# Designing a nanobody against ribosomal protein uL14

## The site and the starting interface

This site on large ribosomal subunit protein uL14 from Aquifex aeolicus poses a problem of mixed chemistry. Aromatic rings, exposed backbone and charges of both signs lie close together, so a binder has to cover nonpolar surface while giving partners to the polar groups it takes out of water. All structures and binding effects described here are computed, and none is measured.

Target sequence: MIQRQTYLNVADNSGAKKVQVIGIPYAPRKYATLGDVVTVTVKEALPQGNAKKGKIYRAIIVRTAKEVRRPDGSYIKFDDNACVLLNQYGEPLGTRVLGPIAREVRNKGFTKIASLAPEVV

Starting nanobody (VHH) sequence: EVQLVESGGGLVQPGGSLTLSCAASGFTISDYRMAWYRQAPGKKRELVAGINIYNIPFYADSVKGRFTISRDNAKNSVYLQMNSLRAEDTAVYYCAAIDPDAKDWSTPDYWGQGTLVTVSS

Folding the sequences together gives this model.
């Protein structure tokens, strides 16, 4: 499960590689799941990327390692916890999404983010 | 005919609160980025708050924590809740709609006529 202090891989080409969750600002919940927006700080980044180490961004959860139950009774899980970074306006910071993302992201209305991914599962 | 009509401006004491409303007609706000701008006397018009088509808000640093933007798609309306008002918040406030496919937020397709907010003792 994803909560404050959880580390996430970055699944976009923004230049950030690893981030840490510092807040879950849009819900009273202590935990975040697929398609939720969280606040993160960048822990690892490429020197010349758009995302800067130490900076704070909002991010959308696109993969979780813990199973998420779907309405048909099936479950989805991934090998990692991953997110896509958002710019100051809440829009994708990068231009590509790397690897598969959960269908829940598209179903929650993030269709442009889903369209940047090679696979939506 | 496209219209954005602001209301709710007025005179308020420092520390007070106001709610601005923006009623849209002639188009569907759920298809647009919606924003509030303001222009103080002798200053350039500045972006204060925005909400994108995913319902993710953003705020200028000067108003973070004090202002809240929201939209009601059923009423085709956008709101700005302004709390802890200060003298420097005195301005004409404008509602604006921006094409979600535009490069940035700087060139709205539609503007309202503005509503005056005066914060004074």
């Amino acid at each position: 499960m994803i909560q404050r202090q959880t580390y996430l891989n970055v699944a976009d080409n923004s230049g950030a590689k690893k981030v840490q969750v510092i807040g879950i600002p849009y819900a009273p919940r202590k935990y975040a799941t697929l398609g939720d927006v969280v606040t993160v700080t960048v822990k690892e980044a490429l020197p010349q990327g758009n995302a800067k180490k130490g900076k704070i961004y909002r991010a959308i959860i696109v993969r979780t390692a813990k199973e998420v139950r779907r309405p048909d009774g099936s479950y989805i899980k991934f090998d990692d916890n991953a997110c896509v970074l958002l710019n100051q306006y809440g829009e994708p910071l990068g231009t590509r999404v790397l690897g598969p993302i959960a269908r829940e992201v598209r179903n929650k209305g993030f269709t442009k983010i889903a369209s940047l991914a090679p696979e939506v599962v | 005919e496209v219209q954005l009509v602001e209301s709710g401006g007025g005179l308020v004491q420092p520390g007070g609160s106001l709610t601005l409303s923006c009623a849209a007609s002639g188009f569907t706000i759920s298809d647009y980025r919606m924003a509030w701008y303001r222009q103080a006397p002798g200053k350039k018009r500045e972006l204060v708050a925005g909400i994108n088509i995913y319902n993710i808000p953003f705020y200028a640093d000067s108003v973070k924590g004090r202002f809240t933007i929201s939209r009601d798609n059923a009423k085709n309306s956008v709101y700005l809740q302004m709390n802890s008002l200060r003298a420097e918040d005195t301005a004409v406030y404008y509602c604006a709609a921006i094409d979600p496919d535009a490069k940035d937020w700087s060139t709205p397709d539609y503007w309202g006529q503005g509503t005056l907010v005066t914060v004074s003792s």

Residues are numbered sequentially along each chain, without an antibody numbering scheme. In the starting model, binder R33 in CDR1 forms a salt bridge with target E91. In CDR2, binder N52 hydrogen bonds to the backbone of target Y89 and G90, Y54 lies against target G109 and F110, and I56 touches target G90 and F110. The backbone of binder P57 hydrogen bonds to target R58. Binder F58 in CDR2 and W105 in CDR3 both rest against target Y89.

Each variant makes one edit to the baseline, the best design so far, and is compared with it. Edits always refer to binder residues.

## Contacts with the target's Y89 and F110 loops

F58->L is predicted to weaken binding greatly. The original phenylalanine lies against target Y89, and with leucine the complex has no reliable modelled arrangement. Leucine is still hydrophobic, so the loss suggests that the tyrosine needs the reach or flat face of a ring.

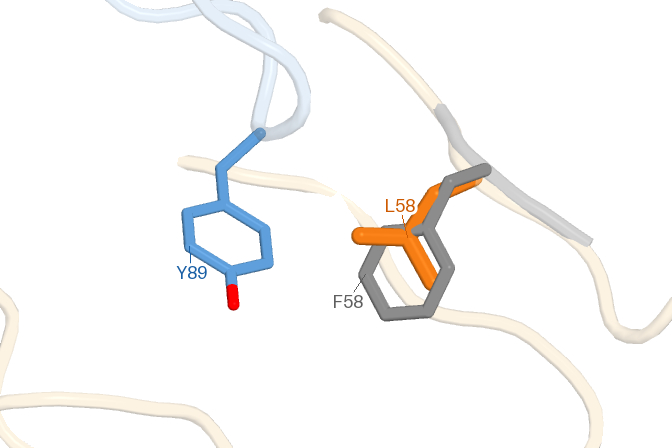
F58->L beside target Y89, with the old binder overlaid on the new pose, the old side chain gray, the new one orange and target residues blue. Only one of the repeated predictions is pictured each time, with dashes for its possible hydrogen bonds; only those that persist from model to model count as bonds in the text.

Predicted affinity decreases sharply with N52->E. Asparagine hydrogen bonds to the backbone of target Y89 and G90, whereas the glutamate variant cannot be placed with confidence. Glutamate is longer, lacks the amide's hydrogen bond donor and would bring a negative charge near target E91, any of which could contribute.

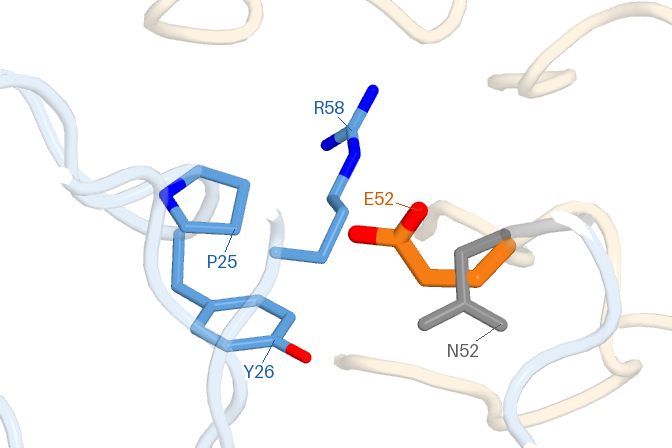
N52->E with target P25, Y26 and R58, the old binder superimposed on the new pose.

Y54->Q is expected to give a weaker binder. Glutamine keeps the contacts with target G109 and F110 and adds a hydrogen bond to the G109 backbone. Binder R33 and W105 gain contacts with target E91, but binder N52 loses its bond to the target Y89 backbone. That loss, or the smaller nonpolar surface of glutamine, may outweigh the additions.

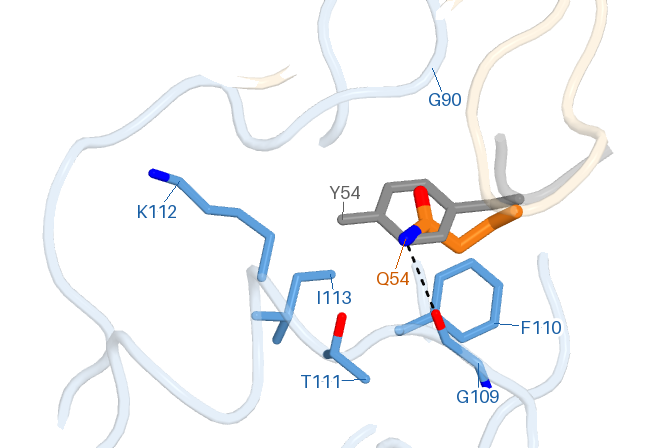
Y54->Q among target G90, G109, F110, K112 and I113.

R33->S is predicted to diminish binding severely. The edit removes the CDR1 arginine that pairs with target E91, and no dependable binding geometry emerges. Serine is short and neutral, so it probably cannot replace either the reach or the charge of that salt bridge.

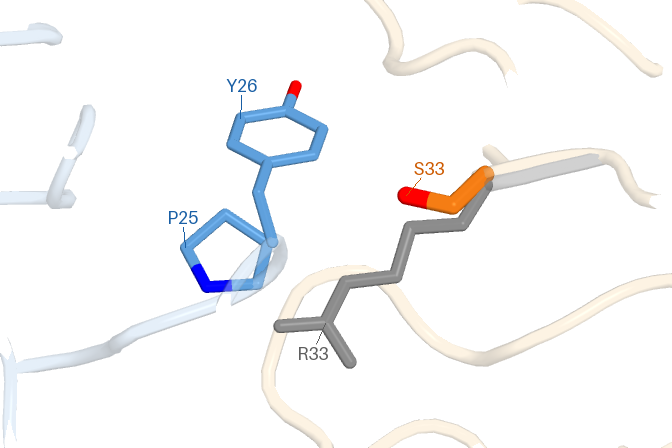
R33->S with target P25 and Y26, the old binder overlaid on the new pose.

The N52->Q variant is expected to be a much weaker binder. Although it retains an amide, its placement is uncertain, and the bonds to target Y89 and G90 cannot be confirmed. Backbone partners have little freedom to move, so one extra methylene may be enough to misalign the amide.

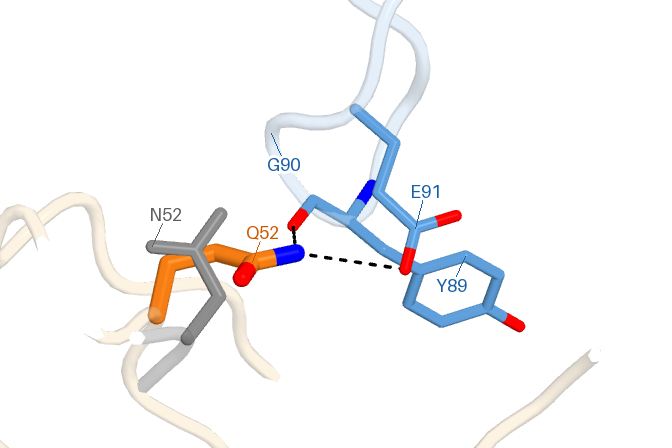
N52->Q next to target Y89, G90 and E91.

Y54->M is predicted to strengthen binding. Where tyrosine touches target G109 and F110, methionine keeps F110 and reaches K112 and I113 in the adjoining helix. Its flexible, nonpolar chain plausibly adapts to the isoleucine and the hydrocarbon portion of the lysine. This variant becomes the baseline.

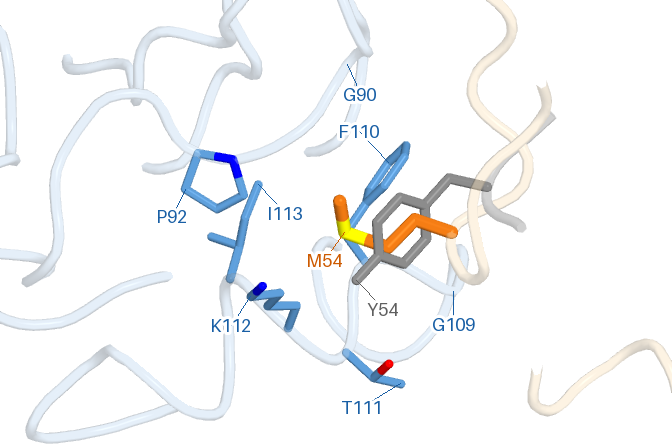
Y54->M among target G109, F110, T111, K112 and I113.

## CDR2 near target G90, F110 and R58

With I56->V, predicted affinity decreases steeply. Isoleucine spans target G90 and F110, while the valine variant has no well-defined position on the target. Glycine offers no side chain to meet the binder, so even one carbon less may leave this residue too short to fill the space.

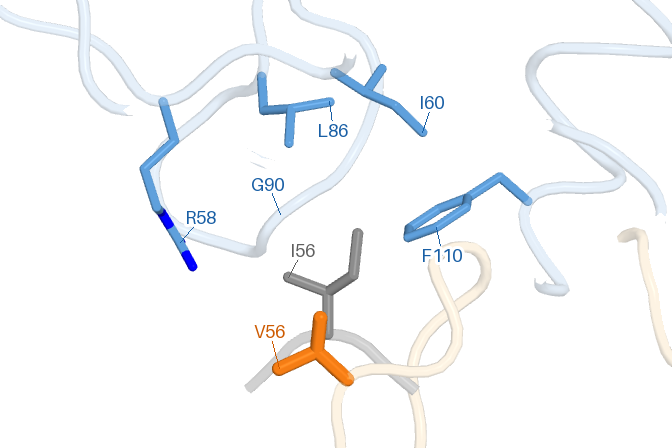
I56->V with target R58, I60, L86, G90 and F110.

I56->L is predicted to boost binding. Leucine touches the same target residues, G90 and F110, so the contacts alone do not explain the gain. It has the size of isoleucine but branches farther from the backbone, which may fit this surface better. L56 joins M54 in the baseline.

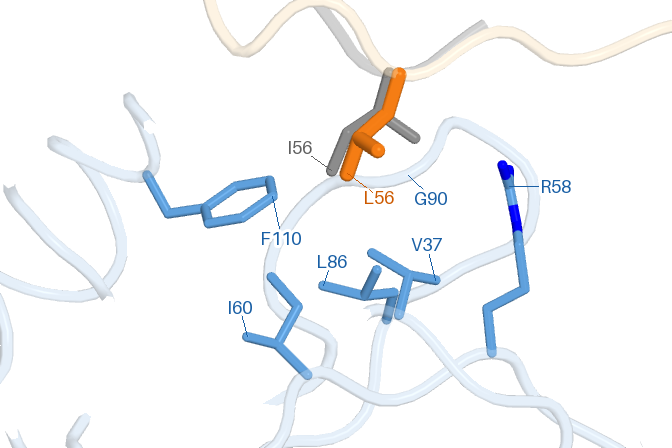
I56->L with target V37, R58, L86, G90 and F110.

Predicted affinity increases with P57->S. Both residues hydrogen bond to target R58 through their backbone, and no new contact accounts for the difference. One possibility is that removing the proline ring lets this stretch of CDR2 settle more comfortably. The baseline now carries M54, L56 and S57.

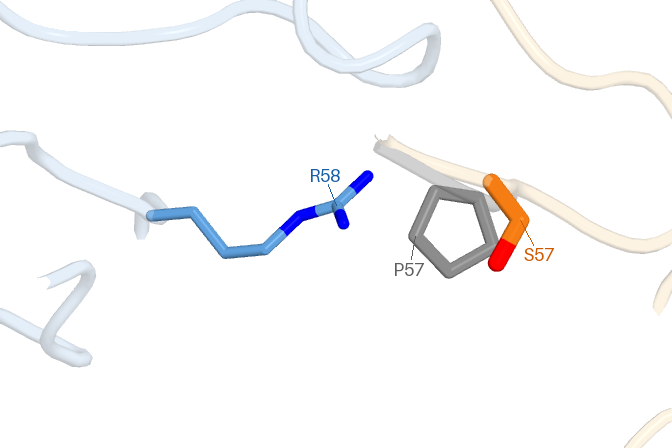
P57->S beside target R58.

## CDR2 across the target loops and adjoining helix

The reversion M54->Y leaves predicted affinity about the same. In the current baseline, methionine touches target F110 and K112, and tyrosine shifts back to G109 and F110. Binder I53 and the backbone of binder P100 pick up target K112, while binder L56 trades target F110 for V37. These adjustments may compensate, suggesting that the earlier advantage of methionine depends on its neighbours. The baseline keeps M54.

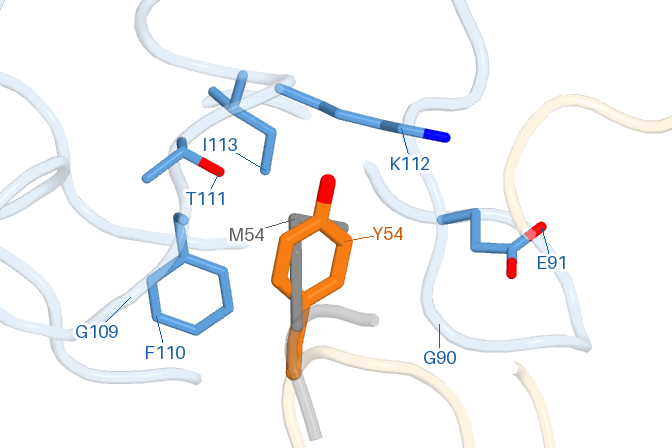
M54->Y among target G109, F110, T111, K112 and I113.

N52->S is predicted to weaken binding markedly. The baseline asparagine bonds to the backbone of target Y89 and G90 and now also touches E91. Serine retains only the E91 contact, and binder M54 loses its contact with target K112. The hydroxyl can form hydrogen bonds, but it appears to fall short of this backbone.

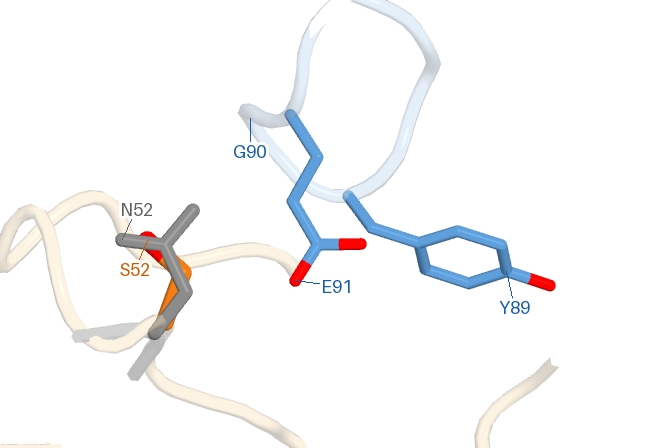
N52->S next to target Y89, G90 and E91.

L56->H is expected to give a far weaker binder. Leucine covers target G90 and F110, whereas histidine yields no trustworthy model of the complex. A rigid, polar ring is probably a poor match for a space that suits an aliphatic side chain, especially if its nitrogens find no partners.

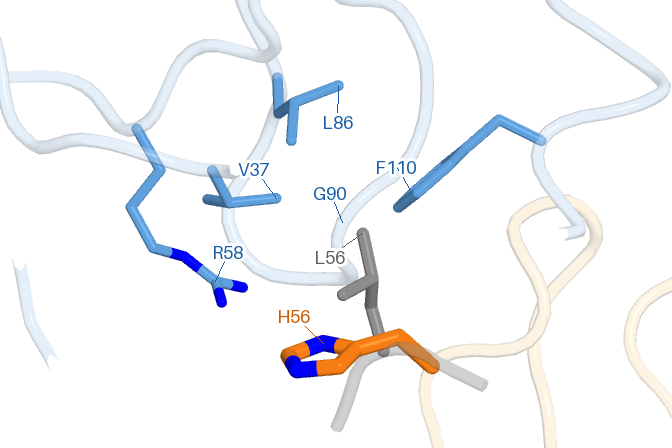
L56->H with target V37, R58, L86, G90 and F110.

M54->V is predicted to diminish binding. Valine contacts target G109 and F110 but does not reach K112. Elsewhere, binder L56 gains target Y26 and V37, and binder W105 gains a hydrogen bond to target E91, while binder N52 loses its contact with E91. A short, branched residue may cover this patch less well than methionine or tyrosine, despite the gains nearby.

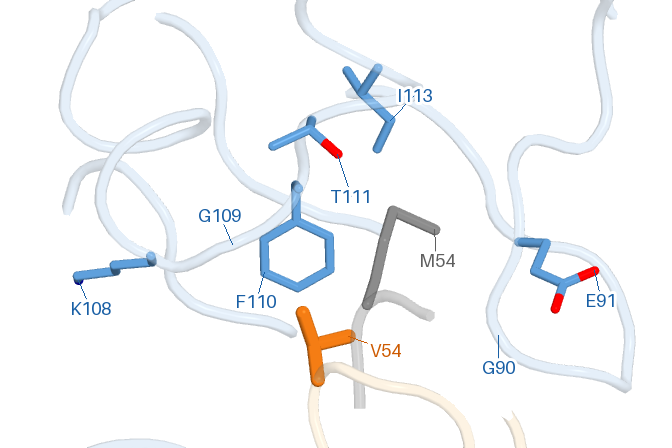
M54->V among target G90, E91, G109, F110 and I113.

N52->Y brings a large decrease in predicted affinity. The amide that bonds to target Y89 and G90 is gone, and the nanobody has no convincing placement. Tyrosine is likely too bulky to sit so close to the loop, consistent with a position that demands both a particular length and a particular polar group.

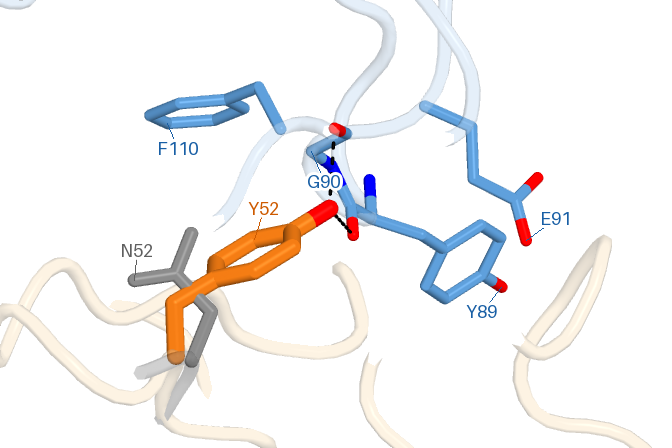
N52->Y with target Y89, G90, E91 and F110, the old binder superimposed on the new pose.

## Packing around target Y89 and G90

F58->Q is predicted to weaken binding drastically. It removes the ring that lies against target Y89, and the resulting model is too uncertain to assign new contacts. Since neither polar glutamine nor aliphatic leucine substitutes for phenylalanine, aromatic packing is the likely requirement.

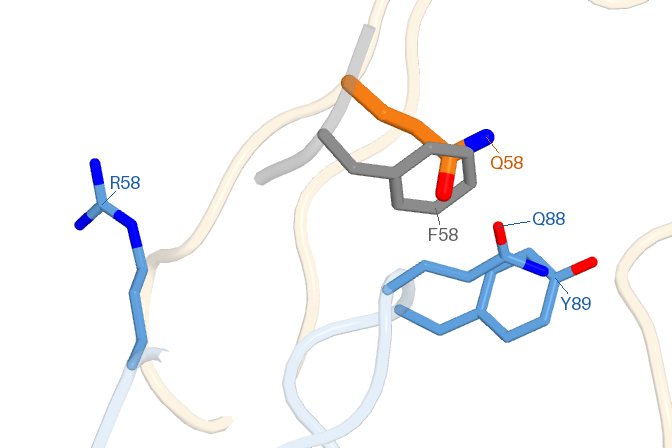
Binder edit F58->Q beside target R58, Q88 and Y89.

The W105->V variant is expected to be a much weaker binder. The CDR3 tryptophan also rests against target Y89, and with valine the binding mode is unresolved. A small side chain probably cannot supply the broad surface that the indole presents to the tyrosine.

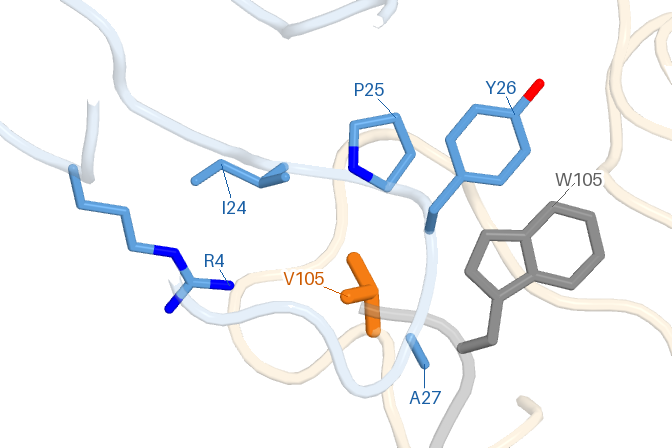
W105->V with target R4, I24, P25, Y26 and A27, the old binder overlaid on the new pose.

Predicted affinity decreases greatly with L56->V. Valine still touches target G90 but loses F110, and binder M54 no longer meets target K112. This agrees with the earlier replacement of isoleucine by valine and supports the inference that binder position 56 must be long enough to join both target loops.

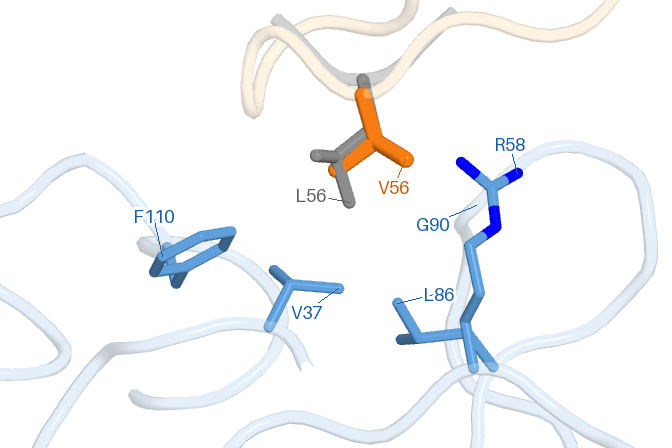
L56->V with target V37, R58, L86, G90 and F110.

W105->N is predicted to weaken binding. Asparagine gives up the packing against target Y89 and only grazes E91. Binder R33 now contacts target Y89, and binder D101 forms a salt bridge with target K112. These additions may explain why the penalty is smaller than with valine, although they do not make up for the tryptophan.

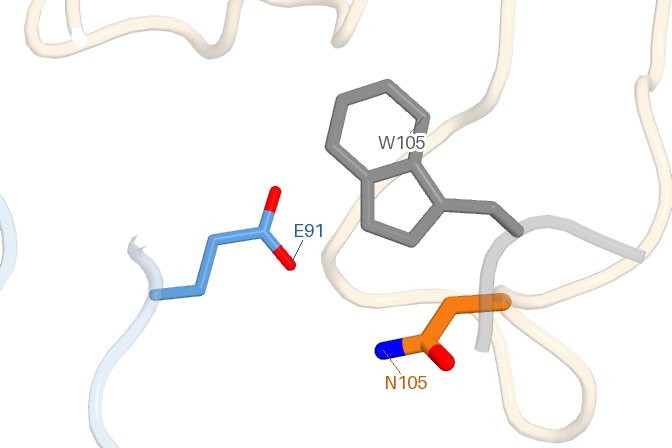
W105->N beside target E91, the old binder superimposed on the new pose.

## The whole interface

The best design overall carries Y54->M + I56->L + P57->S, all in CDR2. It is expected to be a much stronger binder than the starting nanobody, and its interface is modelled with confidence.

Final nanobody sequence: EVQLVESGGGLVQPGGSLTLSCAASGFTISDYRMAWYRQAPGKKRELVAGINIMNLSFYADSVKGRFTISRDNAKNSVYLQMNSLRAEDTAVYYCAAIDPDAKDWSTPDYWGQGTLVTVSS

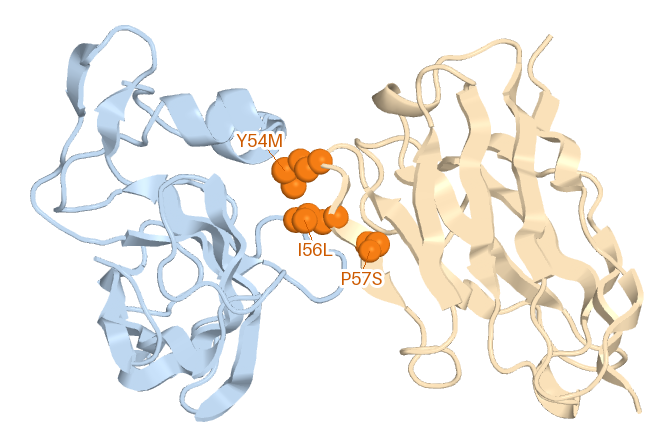
The whole final complex, with the target pale blue, the binder pale orange and the side chains that differ from the start shown as orange spheres.

The predictions favor a binder that engages the target's Y89 loop through charge, backbone hydrogen bonds and aromatic packing together. Arginine at binder position 33 pairs with target E91, and asparagine at 52 meets the backbone of target Y89 and G90. Phenylalanine at binder position 58 and tryptophan at 105 supply rings against target Y89. Every replacement tried at these positions lowers predicted affinity, including the conservative change from asparagine to glutamine.

Toward target F110, the predictions favor nonpolar surface with enough reach. Binder position 56 prefers leucine to isoleucine for spanning target G90 and F110. Binder position 54 suits methionine, with tyrosine comparable once L56 and S57 are present. At binder position 57, serine is preferred to proline and preserves the backbone bond to target R58.

The changes to avoid in the binder, according to these predictions, are removing the charge at 33, altering the length or amide of N52, stripping the ring from 58 or 105, placing valine or histidine at 56, and placing valine or glutamine at 54.